Reshaping an antibody interface against S100-A10

The antibody Fv in this study covered a mostly helical surface near the amino terminus of protein S100-A10, together with an adjoining loop. There, a methionine, a phenylalanine and a histidine formed a patch bordered by acidic and basic side chains.

Target sequence: MPSQLEHAMETLMFTFHKYAGDKEHLAKEDLRALMDKEFPGFLENQRDPNALDRILRDVEQSRDGRVGFQGFFSLVAGLTIACN

Starting antibody: VH: EVQLVESGGGVVQPGGSLRLSCVASGFTVSDYGMNWVRQAPGKGLEWVAFVRGERNRKYYAESVRGRFTISRDDSKNTVFLQMDSLRPEDTAIYYCAKDKHKGSTFIFSFKAEHWGQGTLVTVSS VL: QSALTQPASVSGSPGQSITISCTGTSSIIENKLGVSWYRQHPGEAPKAIIFDDSKRPSGISNRFSGSKFGNTASLTISGLQAEDEADYYCAALESPSNVLFGGGTKVTVL

Structure prediction before any mutation:
């Protein structure tokens, strides 16, 4: 039986693929959709029209505007830490 | 040519057990996601179980969790469904289905590209 | 069926086009995991006719097309033929551990 932590990790993987699809990465528009649906209100609360671009630059692993699972996991970790 | 041949269906009493087999040809089962899908008489399709990847990741519908076990024997290119604690509502034709996607990088998929002809399981007193 | 709603039946005359809807929630339909469609003739196993919302597997006539708008996926059958008389099911992922089928739509060719 998977533990609750294992289930949470599986949910993170599932959520990433809901927005990345078969290409296995998030482009900027995928990241926007993810943030709007999974963290409603978050981008608006930043009161910065460039908030998404800042987030993208923080989590992309190359200079290509693509966010793989590692970058997505870093985003989730950062958000989790901020909520502590 | 991809083929999937289910066997092992039959009549059992409530509380009994059955083991279904799905023998595959034309592809290697360990390379793809493999599903069991059932259809009760006169009813629609219901997903039952799924196995994928070299780590043997397994998923089950809530209605069968704890009672059914999906597995593979890669040396025989065969997928199994062990069904324990059978109930009358488990009565259905059971289909084996191959997922479209190959490889280990896309875990979450239901794209049943090829289906077997099914095997009938009847659970009655 | 609970989370994916299809009409119980749809009918049309030979040569016409019909559309079968499959409505769910945003989390089930409006994502990149994709909706698939399966045709089942009486007494036969299901056969895949659409993957990833709109992609036809090899061997499937271009009379079948799929689309998605909002929380609704659609299967369109153009040039309706007698052989299209069957049950049609949509499918989508609800969660890592749950695959949903719609309740099925019986297509009748008048």
């Amino acid at each position: 039986m998977p533990s609750q932590l294992e289930h949470a990790m599986e949910t993170l993987m599932f959520t990433f693929h809901k927005y990345a699809g078969d290409k296995e990465h998030l482009a900027k528009e995928d990241l926007r959709a993810l943030m709007d649906k999974e963290f409603p209100g978050f981008l608006e609360n930043q009161r910065d029209p460039n908030a998404l671009d800042r987030i993208l630059r923080d989590v992309e692993q190359s200079r290509d505007g693509r966010v793989g699972f590692q970058g997505f996991f870093s985003l989730v970790a950062g958000l989790t830490i901020a909520c502590n | 040519e991809v083929q999937l041949v289910e066997s092992g269906g039959g009549v059992v009493q409530p509380g009994g057990s059955l083991r279904l087999s799905c023998v595959a040809s034309g592809f290697t089962v360990s390379d793809y996601g493999m599903n069991w899908v059932r259809q009760a008489p006169g009813k629609g399709l219901e997903w039952v179980a799924f196995v994928r990847g070299e780590r043997n990741r397994k998923y089950y519908a809530e209605s069968v969790r704890g009672r059914f076990t999906i597995s593979r024997d890669d040396s025989k290119n065969t997928v199994f469904l062990q069904m324990d604690s059978l109930r009358p509502e488990d009565t259905a034709i059971y289909y084996c289905a191959k997922d479209k996607h190959k490889g280990s990088t896309f875990i979450f998929s239901f794209k049943a590209e090829h289906w077997g002809q099914g095997t009938l399981v009847t659970v009655s007193s | 069926q609970s989370a994916l709603t299809q009409p119980a039946s749809v009918s049309g005359s030979p040569g016409q086009s019909i559309t079968i809807s499959c409505t769910g929630t945003s989390s089930i339909i409006e994502n990149k995991l994709g909706v698939s469609w399966y045709r089942q003739h009486p007494g036969e196993a299901p056969k895949a006719i659409i993957f990833d919302d709109s992609k036809r597997p090899s061997g499937i006539s271009n009379r079948f097309s799929g689309s998605k708008f909002g929380n609704t996926a659609s299967l369109t059958i153009s040039g309706l033929q007698a052989e299209d008389e069957a049950d049609y099911y949509c499918a989508a992922l609800e969660s890592p551990s749950n695959v949903l089928f719609g309740g099925g739509t019986k297509v009748t060719v008048l």

All structures and effects on binding described here came from computation rather than experiment. Residues are numbered sequentially along each chain, not by an antibody scheme.

In the starting model, heavy-chain CDR-H3 and light-chain CDR-L1 and CDR-L3 gathered around target Met13, Phe14, His17 and Lys18. Salt bridges reached target Glu10, Asp22, Asp30 and Lys37. Each round added substitutions to the best design so far and was judged against it.

1. The first round made heavy-chain Thr105→Pro/Phe106→Gly/Phe108→Tyr. Thr105 had grazed target His17 and Glu24, Phe106 had rested on His17, and Phe108 had covered Met13, Phe14 and His17. Predicted binding was essentially unaffected, so the starting design stayed. Tyr108 covered the same patch, and Gly106 formed a backbone hydrogen bond to His17, which may have offset the loss of its ring.

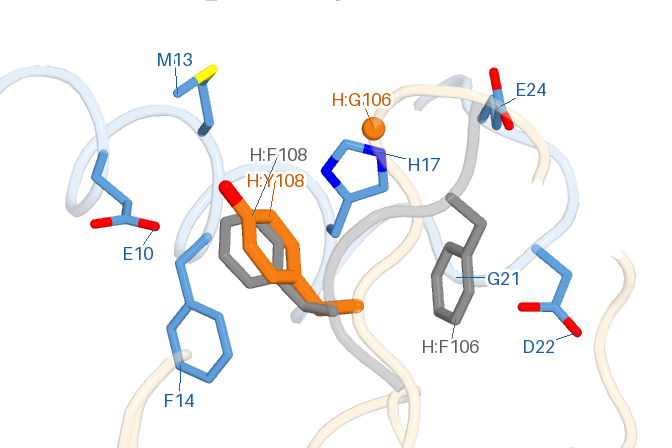
Heavy-chain Phe106→Gly/Phe108→Tyr near target Met13, Phe14 and His17, with old side chains gray, new ones orange and target residues blue. Throughout, dashed lines are the polar contacts of just the one model drawn; some don't hold up in repeat predictions, and the text doesn't count them.

2. Heavy-chain Thr105→Ile came with light-chain Ser26→Asp/Pro96→Leu. Thr105 had made only glancing contact, while Ser26 had hydrogen-bonded to target Lys37 and Pro96 had lain against target Phe14. When these went into the binder, predicted affinity fell sharply. No reliable bound arrangement emerged, so contacts could not explain the loss.

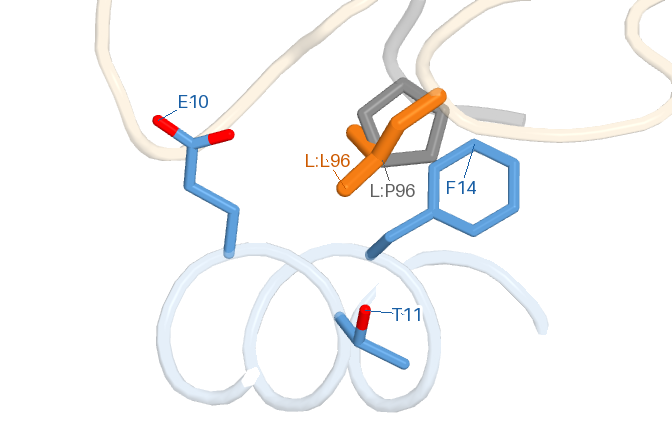
Light-chain Pro96→Leu beside target Glu10, Thr11 and Phe14.

3. Heavy-chain Phe108→Tyr, over target Met13, Phe14 and His17, was paired with light-chain Asn31→Thr, against target Lys18. Basically, the pair pushed modelled binding upward, and both were carried forward. Thr31 still met Lys18, while Tyr108 kept the ring's contacts and added packing and a hydrogen bond with target Glu10. A hydroxyl-bearing ring plausibly suited a nonpolar patch with an acidic edge, although the same tyrosine had shown neither that bond nor a net gain in round 1.

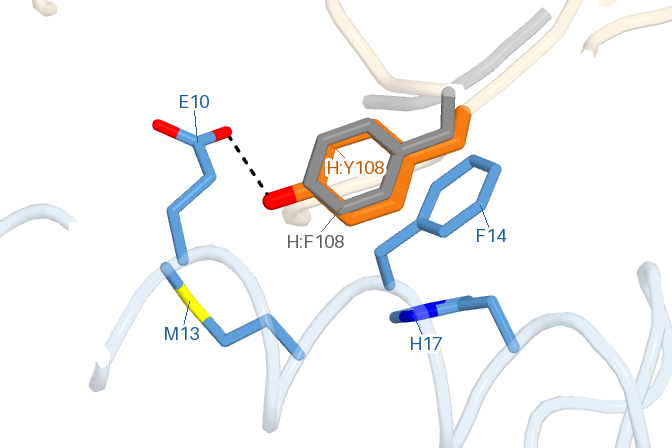
Heavy-chain Phe108→Tyr with target Glu10, Met13, Phe14 and His17.

4. Heavy-chain Tyr108→Leu replaced that tyrosine, and light-chain Leu93→Trp enlarged a neighbor of target Phe14. On the matter of this pair, predicted binding suffered. Trp93 still met Phe14, but Leu108 reached only that residue, and both position 108 and heavy-chain Tyr59 lost their hydrogen bonds to target Glu10. Leucine was probably too short to span the patch.

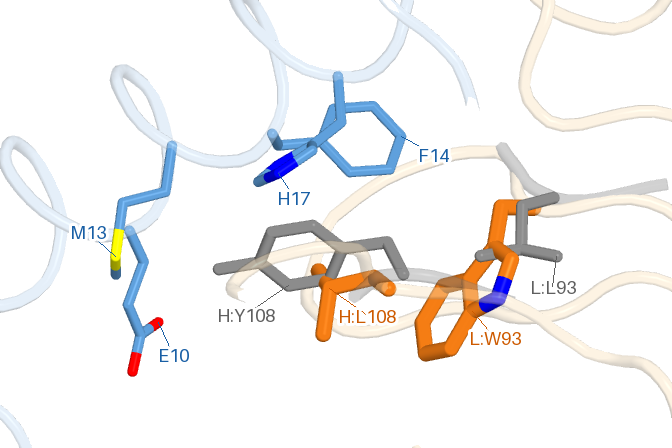
Heavy-chain Tyr108→Leu and light-chain Leu93→Trp around target Glu10 and Phe14.

5. Next came heavy-chain Tyr108→Lys with light-chain Ser26→Pro/Ser95→Glu. Tyr108 had stretched from target Glu10 to His17, Ser95 had brushed Phe14, and Ser26 by now had no lasting contact. With these in the binder, computed affinity fell. Lys108 found no stable partner, despite the nearby acid, and light-chain Thr31, Lys32 and Pro96 each lost some packing. A flexible charged chain was probably a poor replacement for a broad ring.

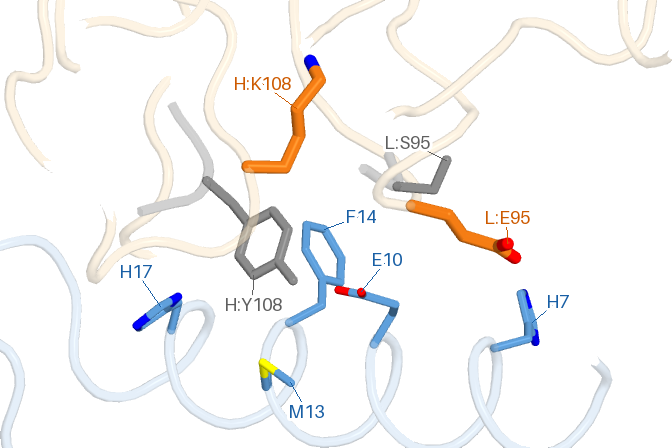
Heavy-chain Tyr108→Lys and light-chain Ser95→Glu near target Glu10 and Phe14.

6. This round made light-chain Ser27→Gly/Leu33→Arg/Pro96→Ala. Leu33 had nestled among target Phe14, His17 and Lys18, Pro96 had met Glu10 and Phe14, and Ser27 had skimmed Lys18. The set pushed predicted binding steeply downward. The complex could not be modelled with confidence, though placing arginine in a packed site beside target Lys18 was one plausible cost.

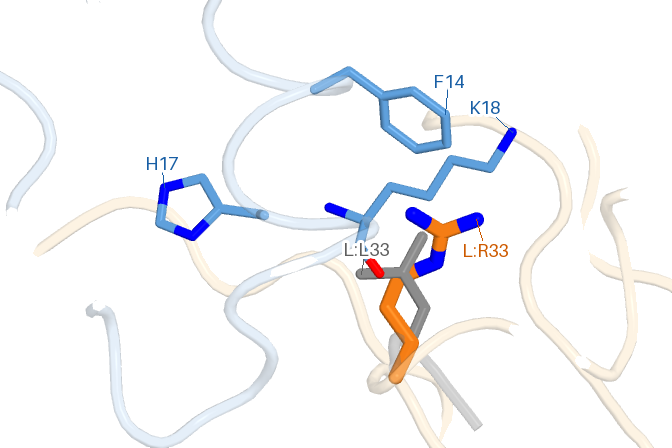
Light-chain Leu33→Arg among target Phe14, His17 and Lys18.

7. Light-chain Glu30→Gln/Lys32→Tyr changed two charged residues. Glu30 had paired with target Lys37. Lys32 had formed a salt bridge with target Asp30, leaned on Tyr19 and shared a backbone hydrogen bond with Lys18, while lying near the like-charged Lys23. Predicted binding suffered badly. No dependable pose remained to inspect, but giving up both salt bridges may have contributed.

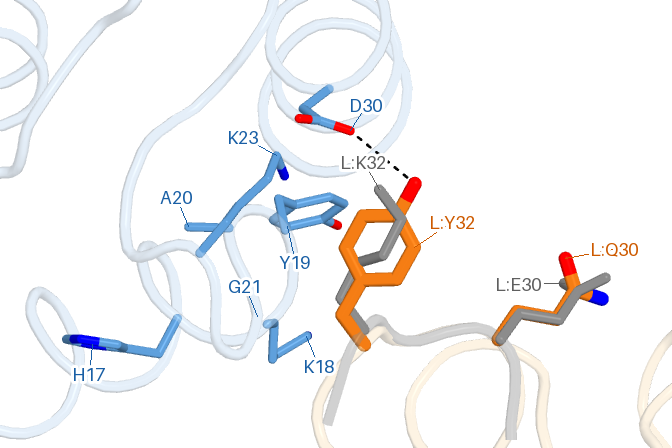
Light-chain Glu30→Gln/Lys32→Tyr with target Lys18, Tyr19, Lys23 and Asp30.

8. Heavy-chain Tyr108→Arg and light-chain Thr31→Gln altered the ring over the target's central patch and a contact with its Lys18. When both went in, expected affinity fell a long way. The antibody's placement was too uncertain to show which substitution was responsible.

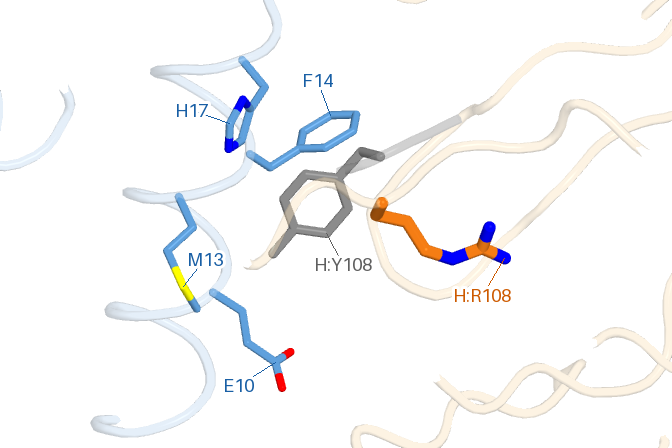
Heavy-chain Tyr108→Arg with target Glu10, Met13, Phe14 and His17.

9. Heavy-chain Phe106→Ile/Tyr108→Phe replaced a ring that now sat on target Met13 and removed the hydroxyl facing target Glu10. Basically, this moved predicted binding nowhere, and neither substitution was kept. Phe108 still covered the central patch, but the hydrogen bonds to Glu10 disappeared. Ile106 lay against target Asp22 and Glu24, and heavy-chain Ile107 picked up Met13. Either this new packing compensated, or the hydroxyl mattered less than the ring.

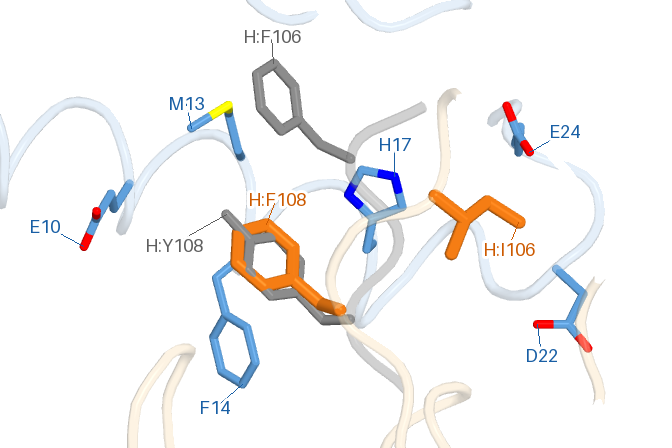
Heavy-chain Phe106→Ile/Tyr108→Phe with target Glu10, Met13, Asp22 and Glu24.

10. Heavy-chain Ile107→Thr joined light-chain Thr31→Asn/Asp52→Ala. Ile107 had lightly touched target His17, Asp22 and Glu24, Thr31 had rested on Lys18, and Asp52 had sat near the similarly charged Asp22. As for this combination, computed binding suffered severely. Removing an apparent repulsion did not carry the set, and without a trustworthy pose the cause stayed unclear.

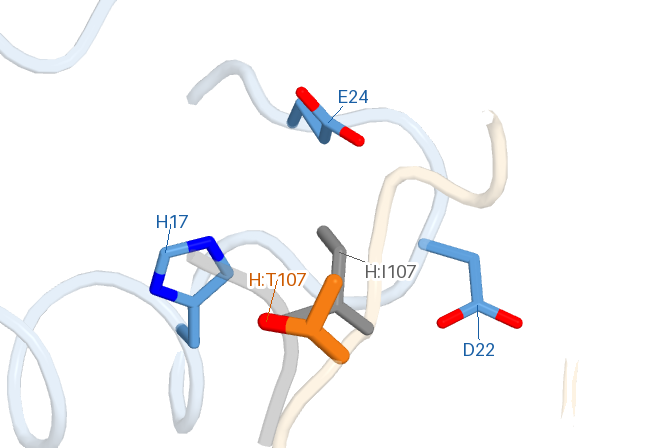
Heavy-chain Ile107→Thr, laid onto the earlier design's pose, near target His17, Asp22 and Glu24.

11. Heavy-chain Phe106→Arg/Ser109→Lys came with light-chain Leu93→Tyr. Phe106 had touched target Met13, Leu93 had touched Phe14, and Ser109 had lacked a steady partner. With these in the binder, predicted affinity rose, and all three entered the best design so far. Lys109 formed a salt bridge with target Asp22, Arg106 made a backbone hydrogen bond to His17, and Tyr93 stayed on Phe14. Positive charge likely suited the target's acidic loop residues, though no substitution was tested alone.

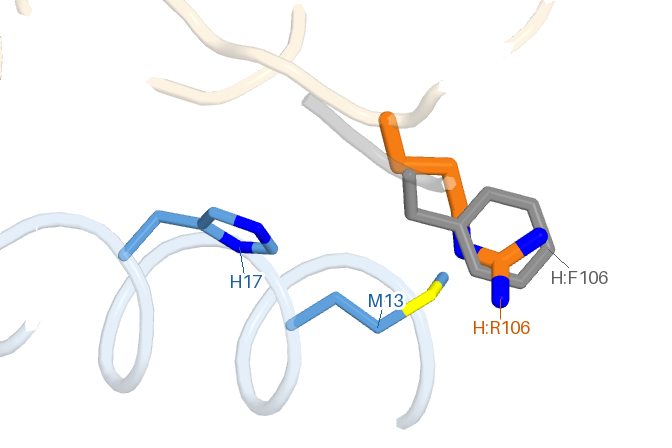
Heavy-chain Phe106→Arg beside target Met13 and His17.

12. Heavy-chain Tyr108→Trp, on the central patch, accompanied light-chain Ser27→Asp/Lys32→Leu. Ser27 had grazed target Lys18, and Lys32 had engaged Lys18, Gly21 and Asp30. Together they drove modelled binding far downward. Trp108 covered the patch but lost target Glu10, and Leu32 made no persistent contact. These losses apparently outweighed a new salt bridge from Asp27 to target Lys37.

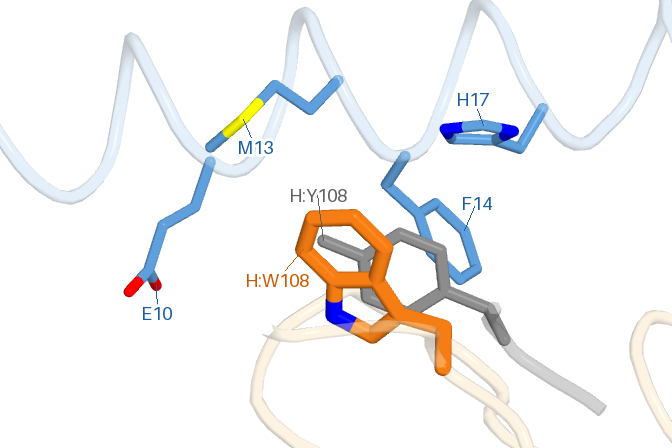
Heavy-chain Tyr108→Trp with target Glu10, Met13, Phe14 and His17.

13. Light-chain Leu33→Trp/Tyr93→Gln changed two neighbors of target Phe14, the first of which had also met His17 and Lys18. For this pair, predicted binding suffered heavily. No convincing complex was obtained, so crowding by the bulky tryptophan remained only a guess.

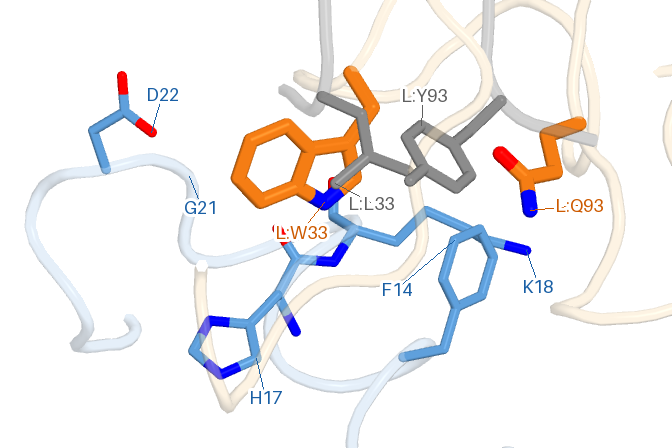
Light-chain Leu33→Trp/Tyr93→Gln near target Phe14, His17 and Lys18.

14. Heavy-chain Tyr108→Ile and light-chain Lys32→Arg exchanged the ring on the central patch and the partner of target Asp30. When they went in, computed affinity fell steeply. Arg32 preserved the salt bridge and backbone bond and even added contacts with target Tyr19 and Ala20, whereas Ile108 lost its hold on the target. That pointed to the missing ring as the likelier cause.

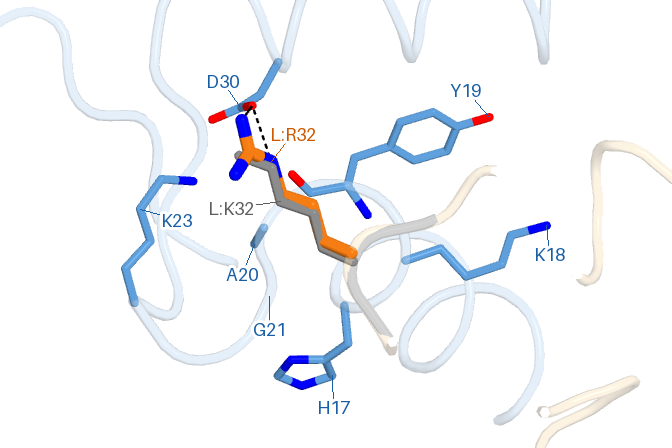
Light-chain Lys32→Arg with target Lys18, Tyr19, Ala20 and Asp30.

15. Heavy-chain Arg52→Lys/Lys109→His was combined with light-chain Leu33→Phe. Arg52 had made no regular contact, Lys109 had paired with target Asp22, and Leu33 had met Phe14, His17 and Lys18. Basically, these pushed predicted binding downward. Phe33 kept the leucine's partners and Lys52 remained unengaged, but His109 let go of Asp22. Histidine is shorter and mostly uncharged, so the lost salt bridge was a reasonable suspect.

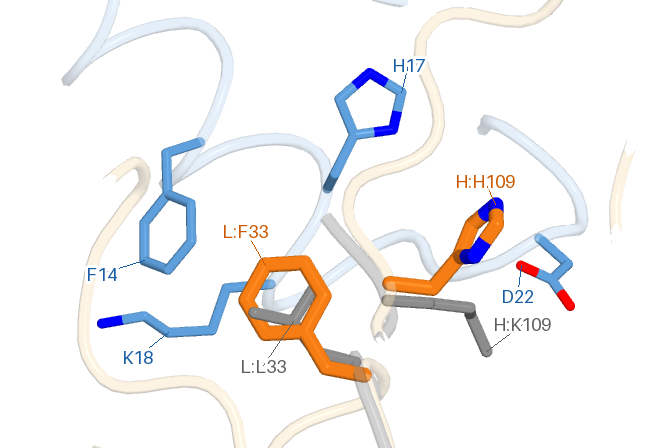
Light-chain Leu33→Phe and heavy-chain Lys109→His with target Phe14, His17, Lys18 and Asp22.

16. Heavy-chain Gly53→Ser/Ile107→Pro and light-chain Ser97→Asp changed positions that had no stable target contact at this stage. On the matter of this trio, predicted binding improved, and all were kept. Pro107 settled against target His17, Asp97 brushed His7, and Ser53 found no partner. In this model heavy-chain Arg106 also formed a salt bridge with target Asp22. Proline may have stiffened CDR-H3 in a useful shape, although its effect was not isolated.

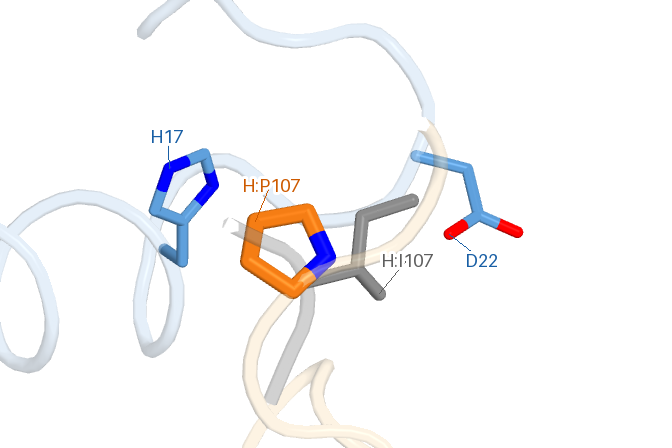
Heavy-chain Ile107→Pro beside target His17 and Asp22.

17. Heavy-chain Tyr108→Arg came with light-chain Leu33→Asn/Asp97→Ser. Tyr108 and Leu33 had both pressed on target Phe14 and His17, while Asp97 had just reached His7. With these in place, expected affinity fell greatly. Arg108 kept Phe14 and His17 and paired with target Asp22, but gave up Glu10 and Met13. Heavy-chain Arg106 lost Asp22, heavy-chain Pro107 lost His17, and Asn33 made only faint contact. The new salt bridge seemed merely to displace an existing one while nonpolar packing thinned.

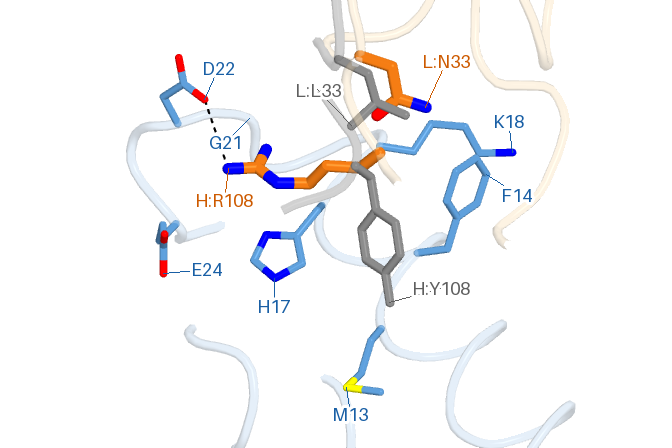
Heavy-chain Tyr108→Arg and light-chain Leu33→Asn near target Phe14, His17 and Asp22.

The best design overall was that of round 16: VH: EVQLVESGGGVVQPGGSLRLSCVASGFTVSDYGMNWVRQAPGKGLEWVAFVRSERNRKYYAESVRGRFTISRDDSKNTVFLQMDSLRPEDTAIYYCAKDKHKGSTRPYKFKAEHWGQGTLVTVSS VL: QSALTQPASVSGSPGQSITISCTGTSSIIETKLGVSWYRQHPGEAPKAIIFDDSKRPSGISNRFSGSKFGNTASLTISGLQAEDEADYYCAAYESPDNVLFGGGTKVTVL

It carried heavy-chain Gly53→Ser/Phe106→Arg/Ile107→Pro/Phe108→Tyr/Ser109→Lys and light-chain Asn31→Thr/Leu93→Tyr/Ser97→Asp. Its predicted binding was far better than that of the starting antibody, and its interface was modelled with moderate confidence.

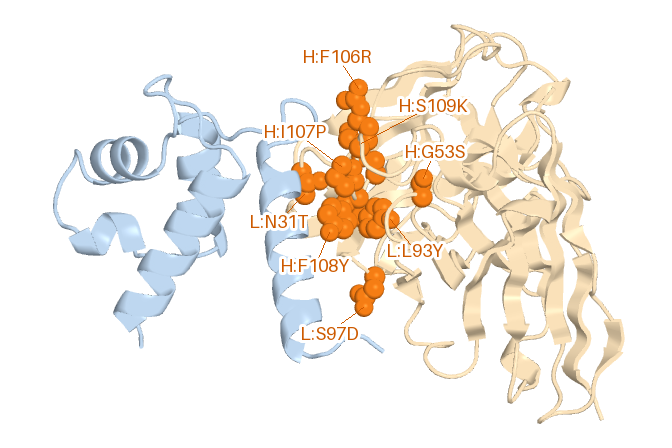
The whole final complex, with the target pale blue, the binder pale orange and side chains that differ from the start as orange spheres.

For this target, the predictions favored an aromatic ring at heavy-chain 108 across target Met13, Phe14 and His17. Tyrosine there also reached target Glu10, alongside heavy-chain Arg57 and Tyr59, though phenylalanine was tolerated. Light-chain Leu33, Tyr93 and Pro96 completed the packing around Phe14, with light-chain Thr31 on target Lys18 and heavy-chain Pro107 on His17. At the rim, the models favored positive side chains facing the target's acids: heavy-chain Arg106 and Lys109 toward Asp22, and light-chain Lys32 toward Asp30, with its backbone bonded to Lys18.

The predictions disfavored every combination that put an aliphatic or charged residue at heavy-chain 108, or that replaced light-chain Lys32, Leu33 or Pro96. Because substitutions always came in groups, these were recurring patterns rather than separate verdicts on each residue. The designs predicted to bind best kept the central packing intact and added complementary charge around it.